# Side-chain preferences at the interface of a nanobody and a NUDIX hydrolase

A glutamine projecting from a helix marked the binding site on the target, a NUDIX hydrolase from Cyanophyceae. The starting nanobody gathered its CDR2 loop around this residue, while CDR1 and CDR3 reached toward a neighboring loop bearing aspartates and a histidine.

Target sequence: MPIQVAIAILCQDNQFLMQLRDNIPEIIYPGHWAFFGGHLELEEPPAAAVRRELAEEIGHVPSQLSLFKSYDDDHVIRHVFYAPLTVSIDALELNEGWDMGFFTLEDVHRGDRYSERAGKVCPLGALHQQILLDFWEHNRLLG

Starting nanobody sequence: EVQLVESGGGLVQAGGSLRLSCVASGITIENLEMAWYRQPPGNERDWVATIYKSSSSYADSVKGRFTVSRDNAKNTLYLQMNSLEPEDTATYYCWDTGRKIWGQGTLVTVSS

A model of the two together, with the target as the first chain:
Amino acid sequence: MPIQVAIAILCQDNQFLMQLRDNIPEIIYPGHWAFFGGHLELEEPPAAAVRRELAEEIGHVPSQLSLFKSYDDDHVIRHVFYAPLTVSIDALELNEGWDMGFFTLEDVHRGDRYSERAGKVCPLGALHQQILLDFWEHNRLLG
Amino acid sequence: EVQLVESGGGLVQAGGSLRLSCVASGITIENLEMAWYRQPPGNERDWVATIYKSSSSYADSVKGRFTVSRDNAKNTLYLQMNSLEPEDTATYYCWDTGRKIWGQGTLVTVSS
């Protein structure tokens, strides 16, 4: 059975809220900006998983979550949701990860962003960059 | 049966270059999130680089010196290592992030 994950693109003012992963050398993308989200639990629908993960990670679940795309590469299925973030970042509680912060499209193309908590410029993960670029291109083609 | 087999390690002087290869069998790596890790003597395995489609990410310690790439026709992942330093001495592992499968590793020793 494939591994399944659900992740969220949280949008505010044409920017994307990202999580800075803990800088633990043994994990993938240590100290890199990544999406909020996580693995599906047994028999858990992807939408339920992303809502549960957002509640756990930032203490907030957007009222509307829409499926953008499920990326299926025969051994991992990544369900990518998106939602408008209608609250200020100050209303969020970061319960997992080193930092959180907004990415502009320019930041996504450059592939990095300064982190106040880390005190340095931290890179965007390769997977996360590609998914954001896919998302932005899809919206541009529809518009 | 999925296997990842690393090769290309060896002894090299500081400032030198090596290219590591990871040949995959039992899976097609073309659209997979693939990574390189390394384990310095007496230490934990540390992430080195990841490739996903046209994007790559690198640990700070190797950025600008190492390049991850793949040849889909050969089902092979590469790590080009330039400007090698003694601190790069480690066993290097190919990793399939989706299946959490390790290769057997290839030893790189960088002498001063």

All structures and changes in binding described here were computed rather than measured. Residues were numbered sequentially along each chain, without an antibody numbering scheme, making the target's glutamine Q130. Each variant was built on and compared with the working design, the best one up to that point.

## CDR2 and the Q130 helix

The first variant, S54R, replaced a CDR2 serine that hydrogen-bonded to target Q130. When it was modeled, the complex was stabilized, and the substitution was kept. The arginine bonded to Q130 through its backbone and formed a salt bridge with target D134, while binder S55 gained a hydrogen bond to the Q130 backbone. A long, positive side chain probably suited this position because it could reach an acid one helical turn farther along.

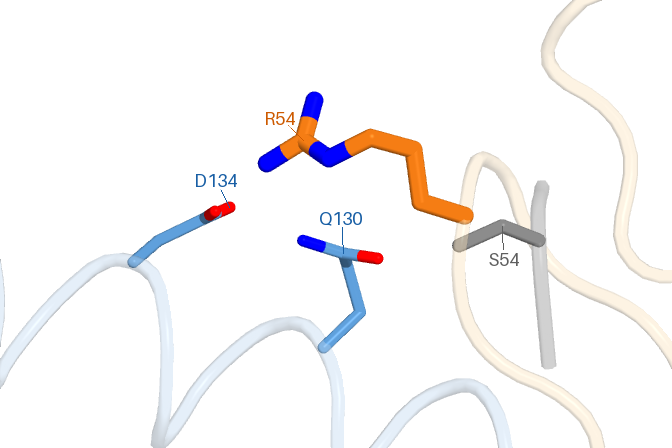
S54R is shown with the old side chain in gray, the new one in orange, and target Q130 and D134 in blue. Dashes in these pictures mark polar contacts in a single prediction; the description keeps to bonds found in a majority of the models.

S55G removed the adjacent side chain, which lay against target A126, Q129 and Q130 and hydrogen-bonded to both glutamines. The predicted affinity trailed that of the working design by a wide margin, so S55 stayed. The variant could not be placed reliably on the target, leaving no new contacts to interpret. Losing the hydroxyl and making the loop more flexible may both have contributed.

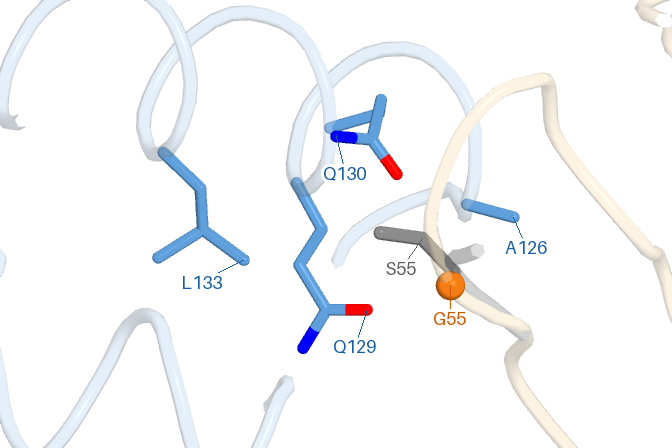
The S55G variant is laid onto the earlier design's pose, beside target A126, Q129, Q130 and L133.

K53L exchanged a lysine that rested against target Q130. Were the binder to take on this substitution, the prediction indicated, binding would improve, and it was carried forward. Leucine rested against the same glutamine, so the contacts did not explain the gain. A shorter, uncharged side chain may have been less costly to shield from water.

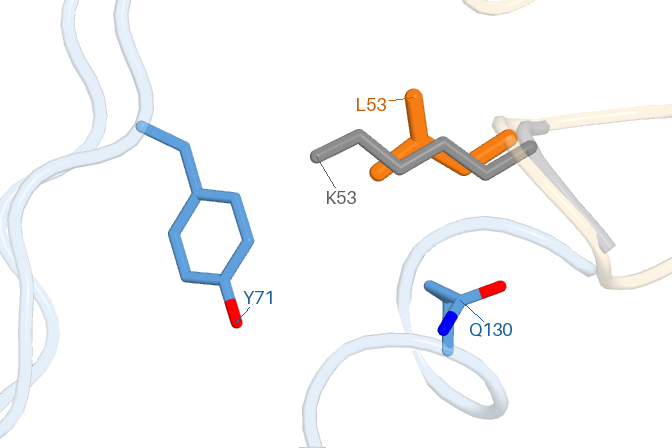
K53L is shown with target Y71 and Q130.

## The foot of the helix and the flanking loops

S57N+G98S altered a CDR2 serine that hydrogen-bonded to the backbone of target A126 and a CDR3 glycine whose backbone bonded to target H75. Adding the pair was expected to weaken binding, and it was not adopted. N57 bonded instead to the backbones of target G111 and L124 and leaned on G111, while S98 bonded to target D73 and R78. Binder E33 also gained a bond to the backbone of target L127. This variant alone could not show which substitution caused the loss.

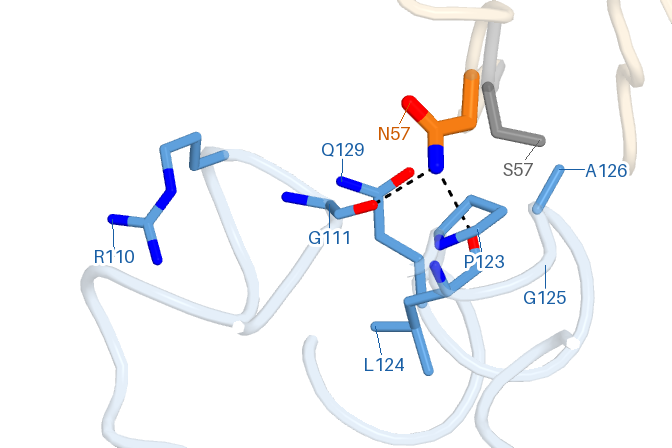
The S57N substitution of this pair is shown with target residues including G111, L124 and A126.

The next case to consider was S57N alone, again replacing the serine bonded to target A126. Relative to the working design, computed affinity was sharply lowered, and S57 remained. The asparagine again engaged target G111 and L124, perhaps at the cost of seating CDR2 less well at the foot of the helix. Because the loss had been smaller with G98S present, that substitution appeared to have offset part of the damage.

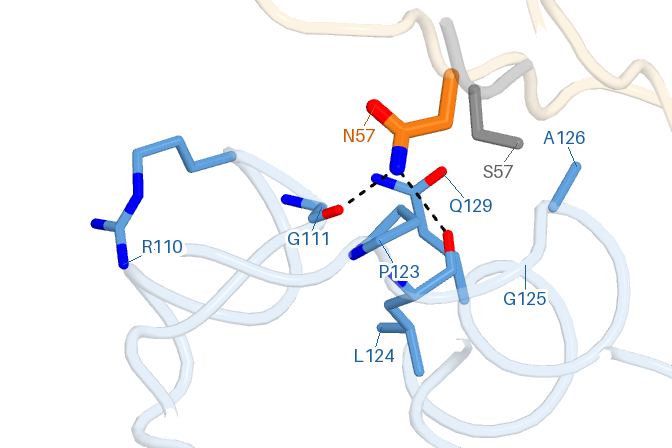
S57N alone is shown with target residues including G111, L124 and A126.

T97V+G98S changed the CDR3 threonine that lay against target Y29, together with the glycine bonded to target H75. The predicted outcome for engagement of the target was an improvement, and both entered the working design. V97 only grazed target I28, whereas S98 kept the backbone bond to H75 and added a hydrogen bond to target R78. A useful hydroxyl at position 98 fitted the preceding comparison, although the valine's share could not be separated.

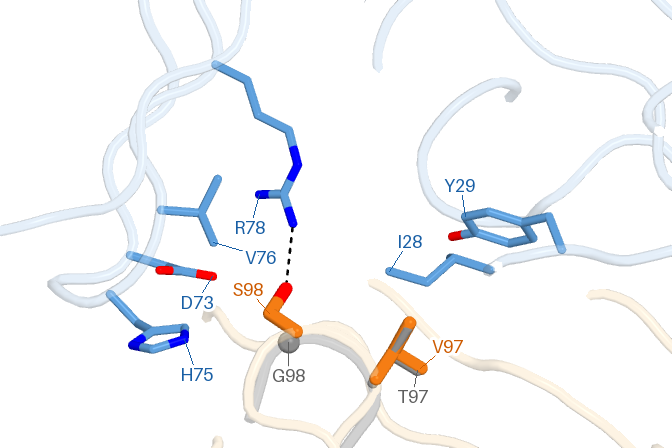
T97V+G98S is shown with target residues including I28, Y29, H75 and R78.

T28N replaced a CDR1 threonine that had no consistent contact with the target. When it was modeled, the complex was essentially unaffected, and T28 was retained. Asparagine likewise found no steady partner, probably because the position lay outside the interface.

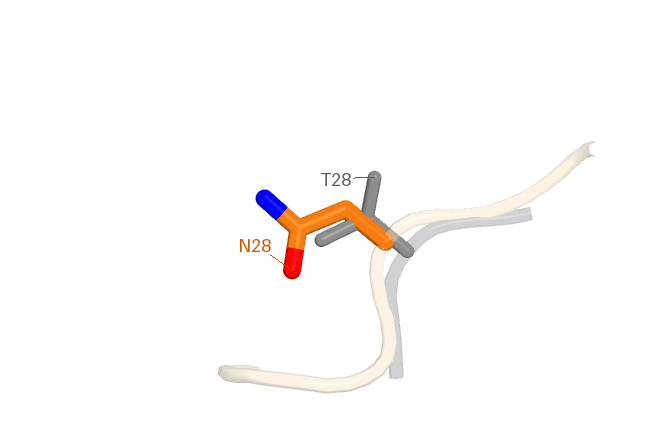
T28N is shown with no target residue near enough to be drawn.

S57D+R99G replaced a serine that now only brushed target L124, G125 and A126, and a CDR3 arginine that lay against target H75. The predicted affinity roughly equaled that of the working design, which stayed unchanged. D57 settled against target G125, while G99 scarcely met H75. Binder I27 gained contact with target D74 and H75, and binder L32 with H75. However, binder W47 left target H32, binder K63 lost its salt bridge to target D112, and S98 lost its backbone bond to H75. These changes may have canceled out. Since aspartate resembles asparagine in size, bulk alone seemed an insufficient explanation for the S57N result.

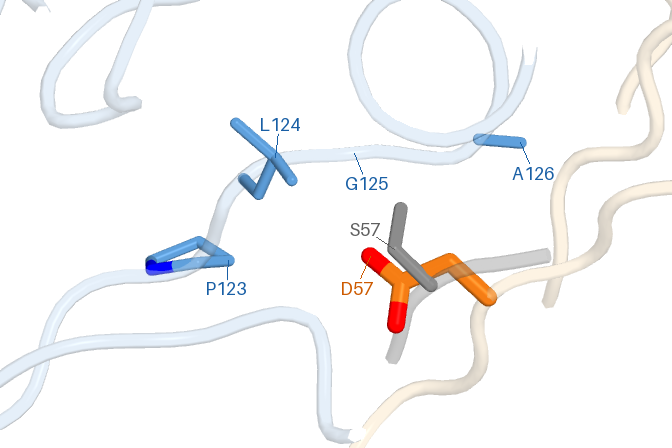
S57D is shown with target P123, L124, G125 and A126.

## The CDR2 contacts around target A126

S55R placed a long, charged residue where serine nestled against target A126, Q129 and Q130 and bonded to the glutamines. Were the binder to take it on, the predicted result would be a large loss of binding, so it was set aside. The arginine touched and bonded to Q129, but the binder shifted. Its L53 and R54 lost their contacts with Q130, and K63 lost its salt bridge. Taken with S55G, this suggested that the position needed a side chain both small and able to hydrogen-bond.

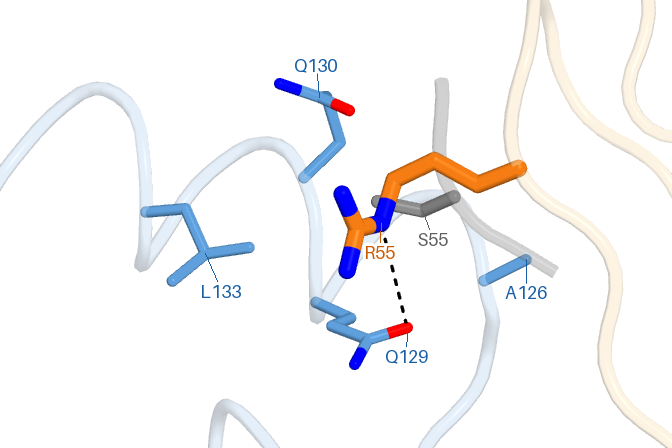
S55R is shown with target A126, Q129, Q130 and L133.

Y52N replaced the CDR2 tyrosine that lay across target A126, L127 and Q130. Adding it was expected to make binding much weaker, and Y52 was kept. Asparagine contacted only A126, and the nanobody adopted a different pose. The aromatic ring probably supplied a broad packing surface that helped orient the binder.

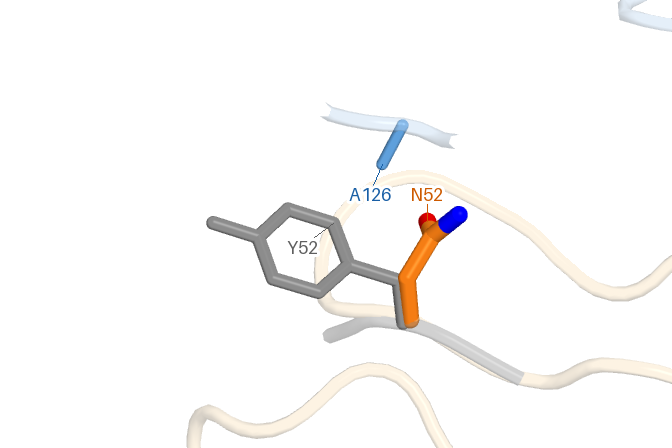
Y52N is shown near target A126, with the old binder laid onto the new pose.

## CDR1, CDR3 and the acidic loop

R99L offered the chance to consider, by itself, the arginine resting on target H75. Relative to the working design, modeled affinity was lowered, and the arginine stayed. Leucine still lay against H75, but binder S98 lost its backbone bond to that histidine. The same bond had disappeared in S57D+R99G, where other changes may have compensated, so arginine possibly helped to position CDR3 along this acidic loop.

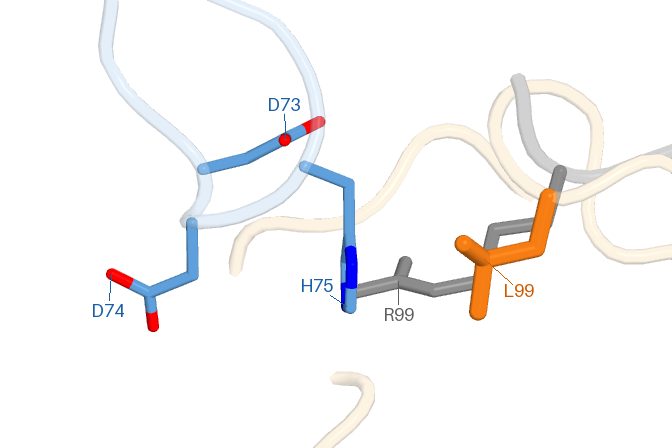
R99L is shown with target D73, D74 and H75.

L32N+S98G replaced the CDR1 leucine touching target D73 and reverted the serine bonded to target H75 and R78. The computed outcome for engagement was a loss, and neither substitution was retained. N32 made only glancing contact with D73, and G98 kept the H75 bond but lost the one to R78, although binder R99 gained a bond to the D73 backbone. Removal of the hydroxyl was a plausible cause, but a polar residue at position 32 could also have contributed.

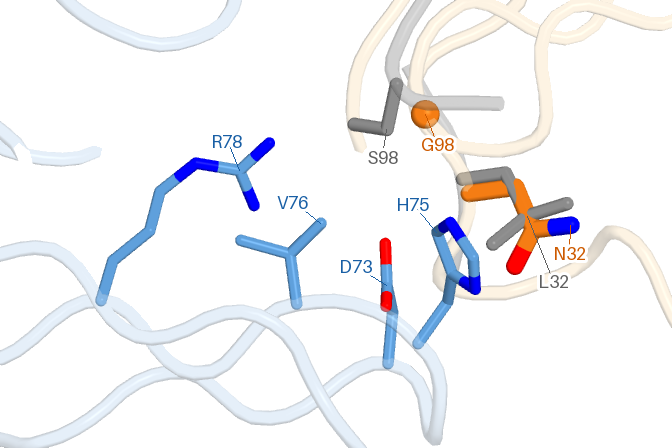
L32N+S98G is shown with target D73, H75, V76 and R78.

L32V+K100R changed the same leucine beside target D73 and a CDR3 lysine with no steady target partner. When the pair was modeled, the complex was stabilized, and both were carried forward. V32 hardly reached D73, while R100 hydrogen-bonded to the backbone of target E26. Binder Y52 gained contact with target Y71, and binder E33 and R99 bonded to the backbones of target L127 and D73, respectively, although S98 lost its bond to R78. Arginine's reach may have provided a new anchor, but neither substitution was tested alone.

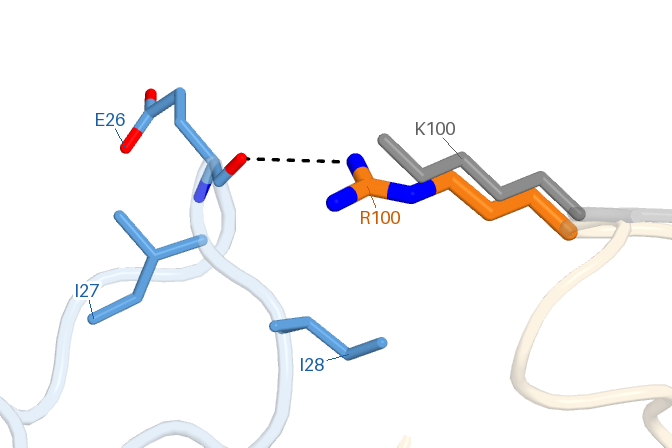
K100R is shown with target E26, I27 and I28.

N31Y+R99L replaced a CDR1 asparagine that bonded to the backbone of target D72 and touched D73, along with the arginine that bonded to the D73 backbone and touched H75. The predicted affinity fell far behind that of the working design, and the pair was dropped. Y31 and L99 preserved the packing but neither hydrogen bond. Nearby contacts also rearranged, with binder S98 trading target D73 for R78. The lost backbone bonds probably mattered, although the cost could not be divided between the substitutions.

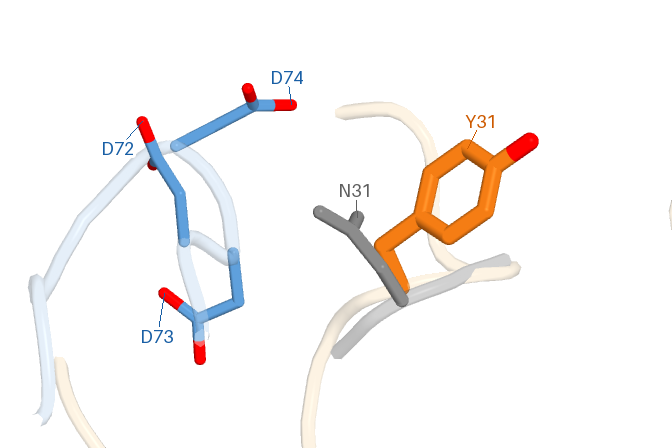
N31Y is shown with target D72, D73 and D74.

N31K+R99S altered the same residues, with their bonds to the backbones of target D72 and D73. Were the binder to take on this pair, a large loss of binding would be expected, and the working design stood. K31 touched D73 and formed a salt bridge with target D74, and S99 lay against H75, but both backbone bonds were again missing. Complementary charge apparently could not make up for them.

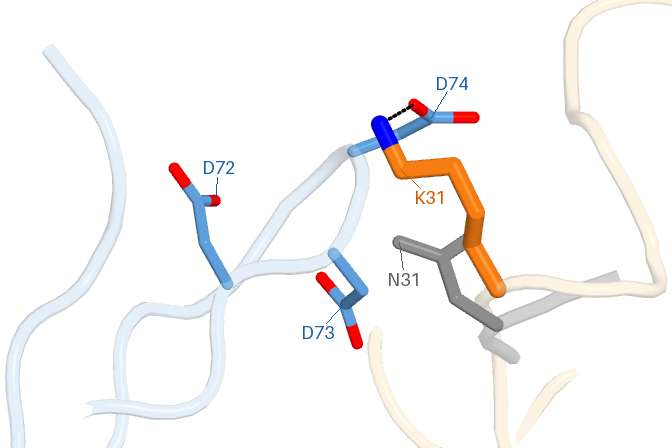
N31K is shown with target D72, D73 and D74.

## The interface as a whole

The best design overall carried L32V+K53L+S54R+T97V+G98S+K100R. It was predicted to bind far better than the starting nanobody, with a confidently modeled interface.

Final nanobody sequence: EVQLVESGGGLVQAGGSLRLSCVASGITIENVEMAWYRQPPGNERDWVATIYLRSSSYADSVKGRFTVSRDNAKNTLYLQMNSLEPEDTATYYCWDVSRRIWGQGTLVTVSS

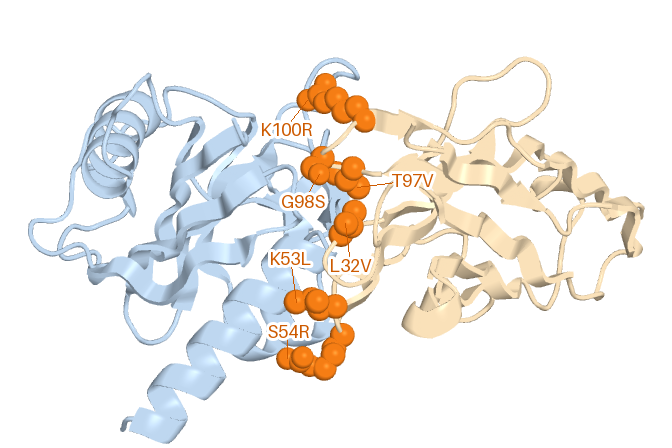
The final complex is shown with the target in pale blue, the binder in pale orange, and side chains that differ from the start as orange spheres.

The predictions favored a binder whose CDR2 fitted closely against the target's Q130 helix, with an aromatic ring at position 52, leucine over lysine at 53, an arginine at 54 reaching target D134, and a small hydroxyl side chain at 55. Binder E33 against target Y29 and L127, W47 against target H32 and P123, and K63 paired with target D112 extended the interface, although none was varied.

Along the target's acidic loop, the predictions favored hydrogen bonding from binder N31, S98 and R99. They also favored valines at 32 and 97 and an arginine at 100 reaching target E26, each supported only as part of a pair. They argued against removing or greatly enlarging the side chain at 55, losing the ring at 52, placing asparagine at 57 or leucine at 99, and giving up the bonds from positions 31 and 99 to the target's backbone, even in return for a salt bridge.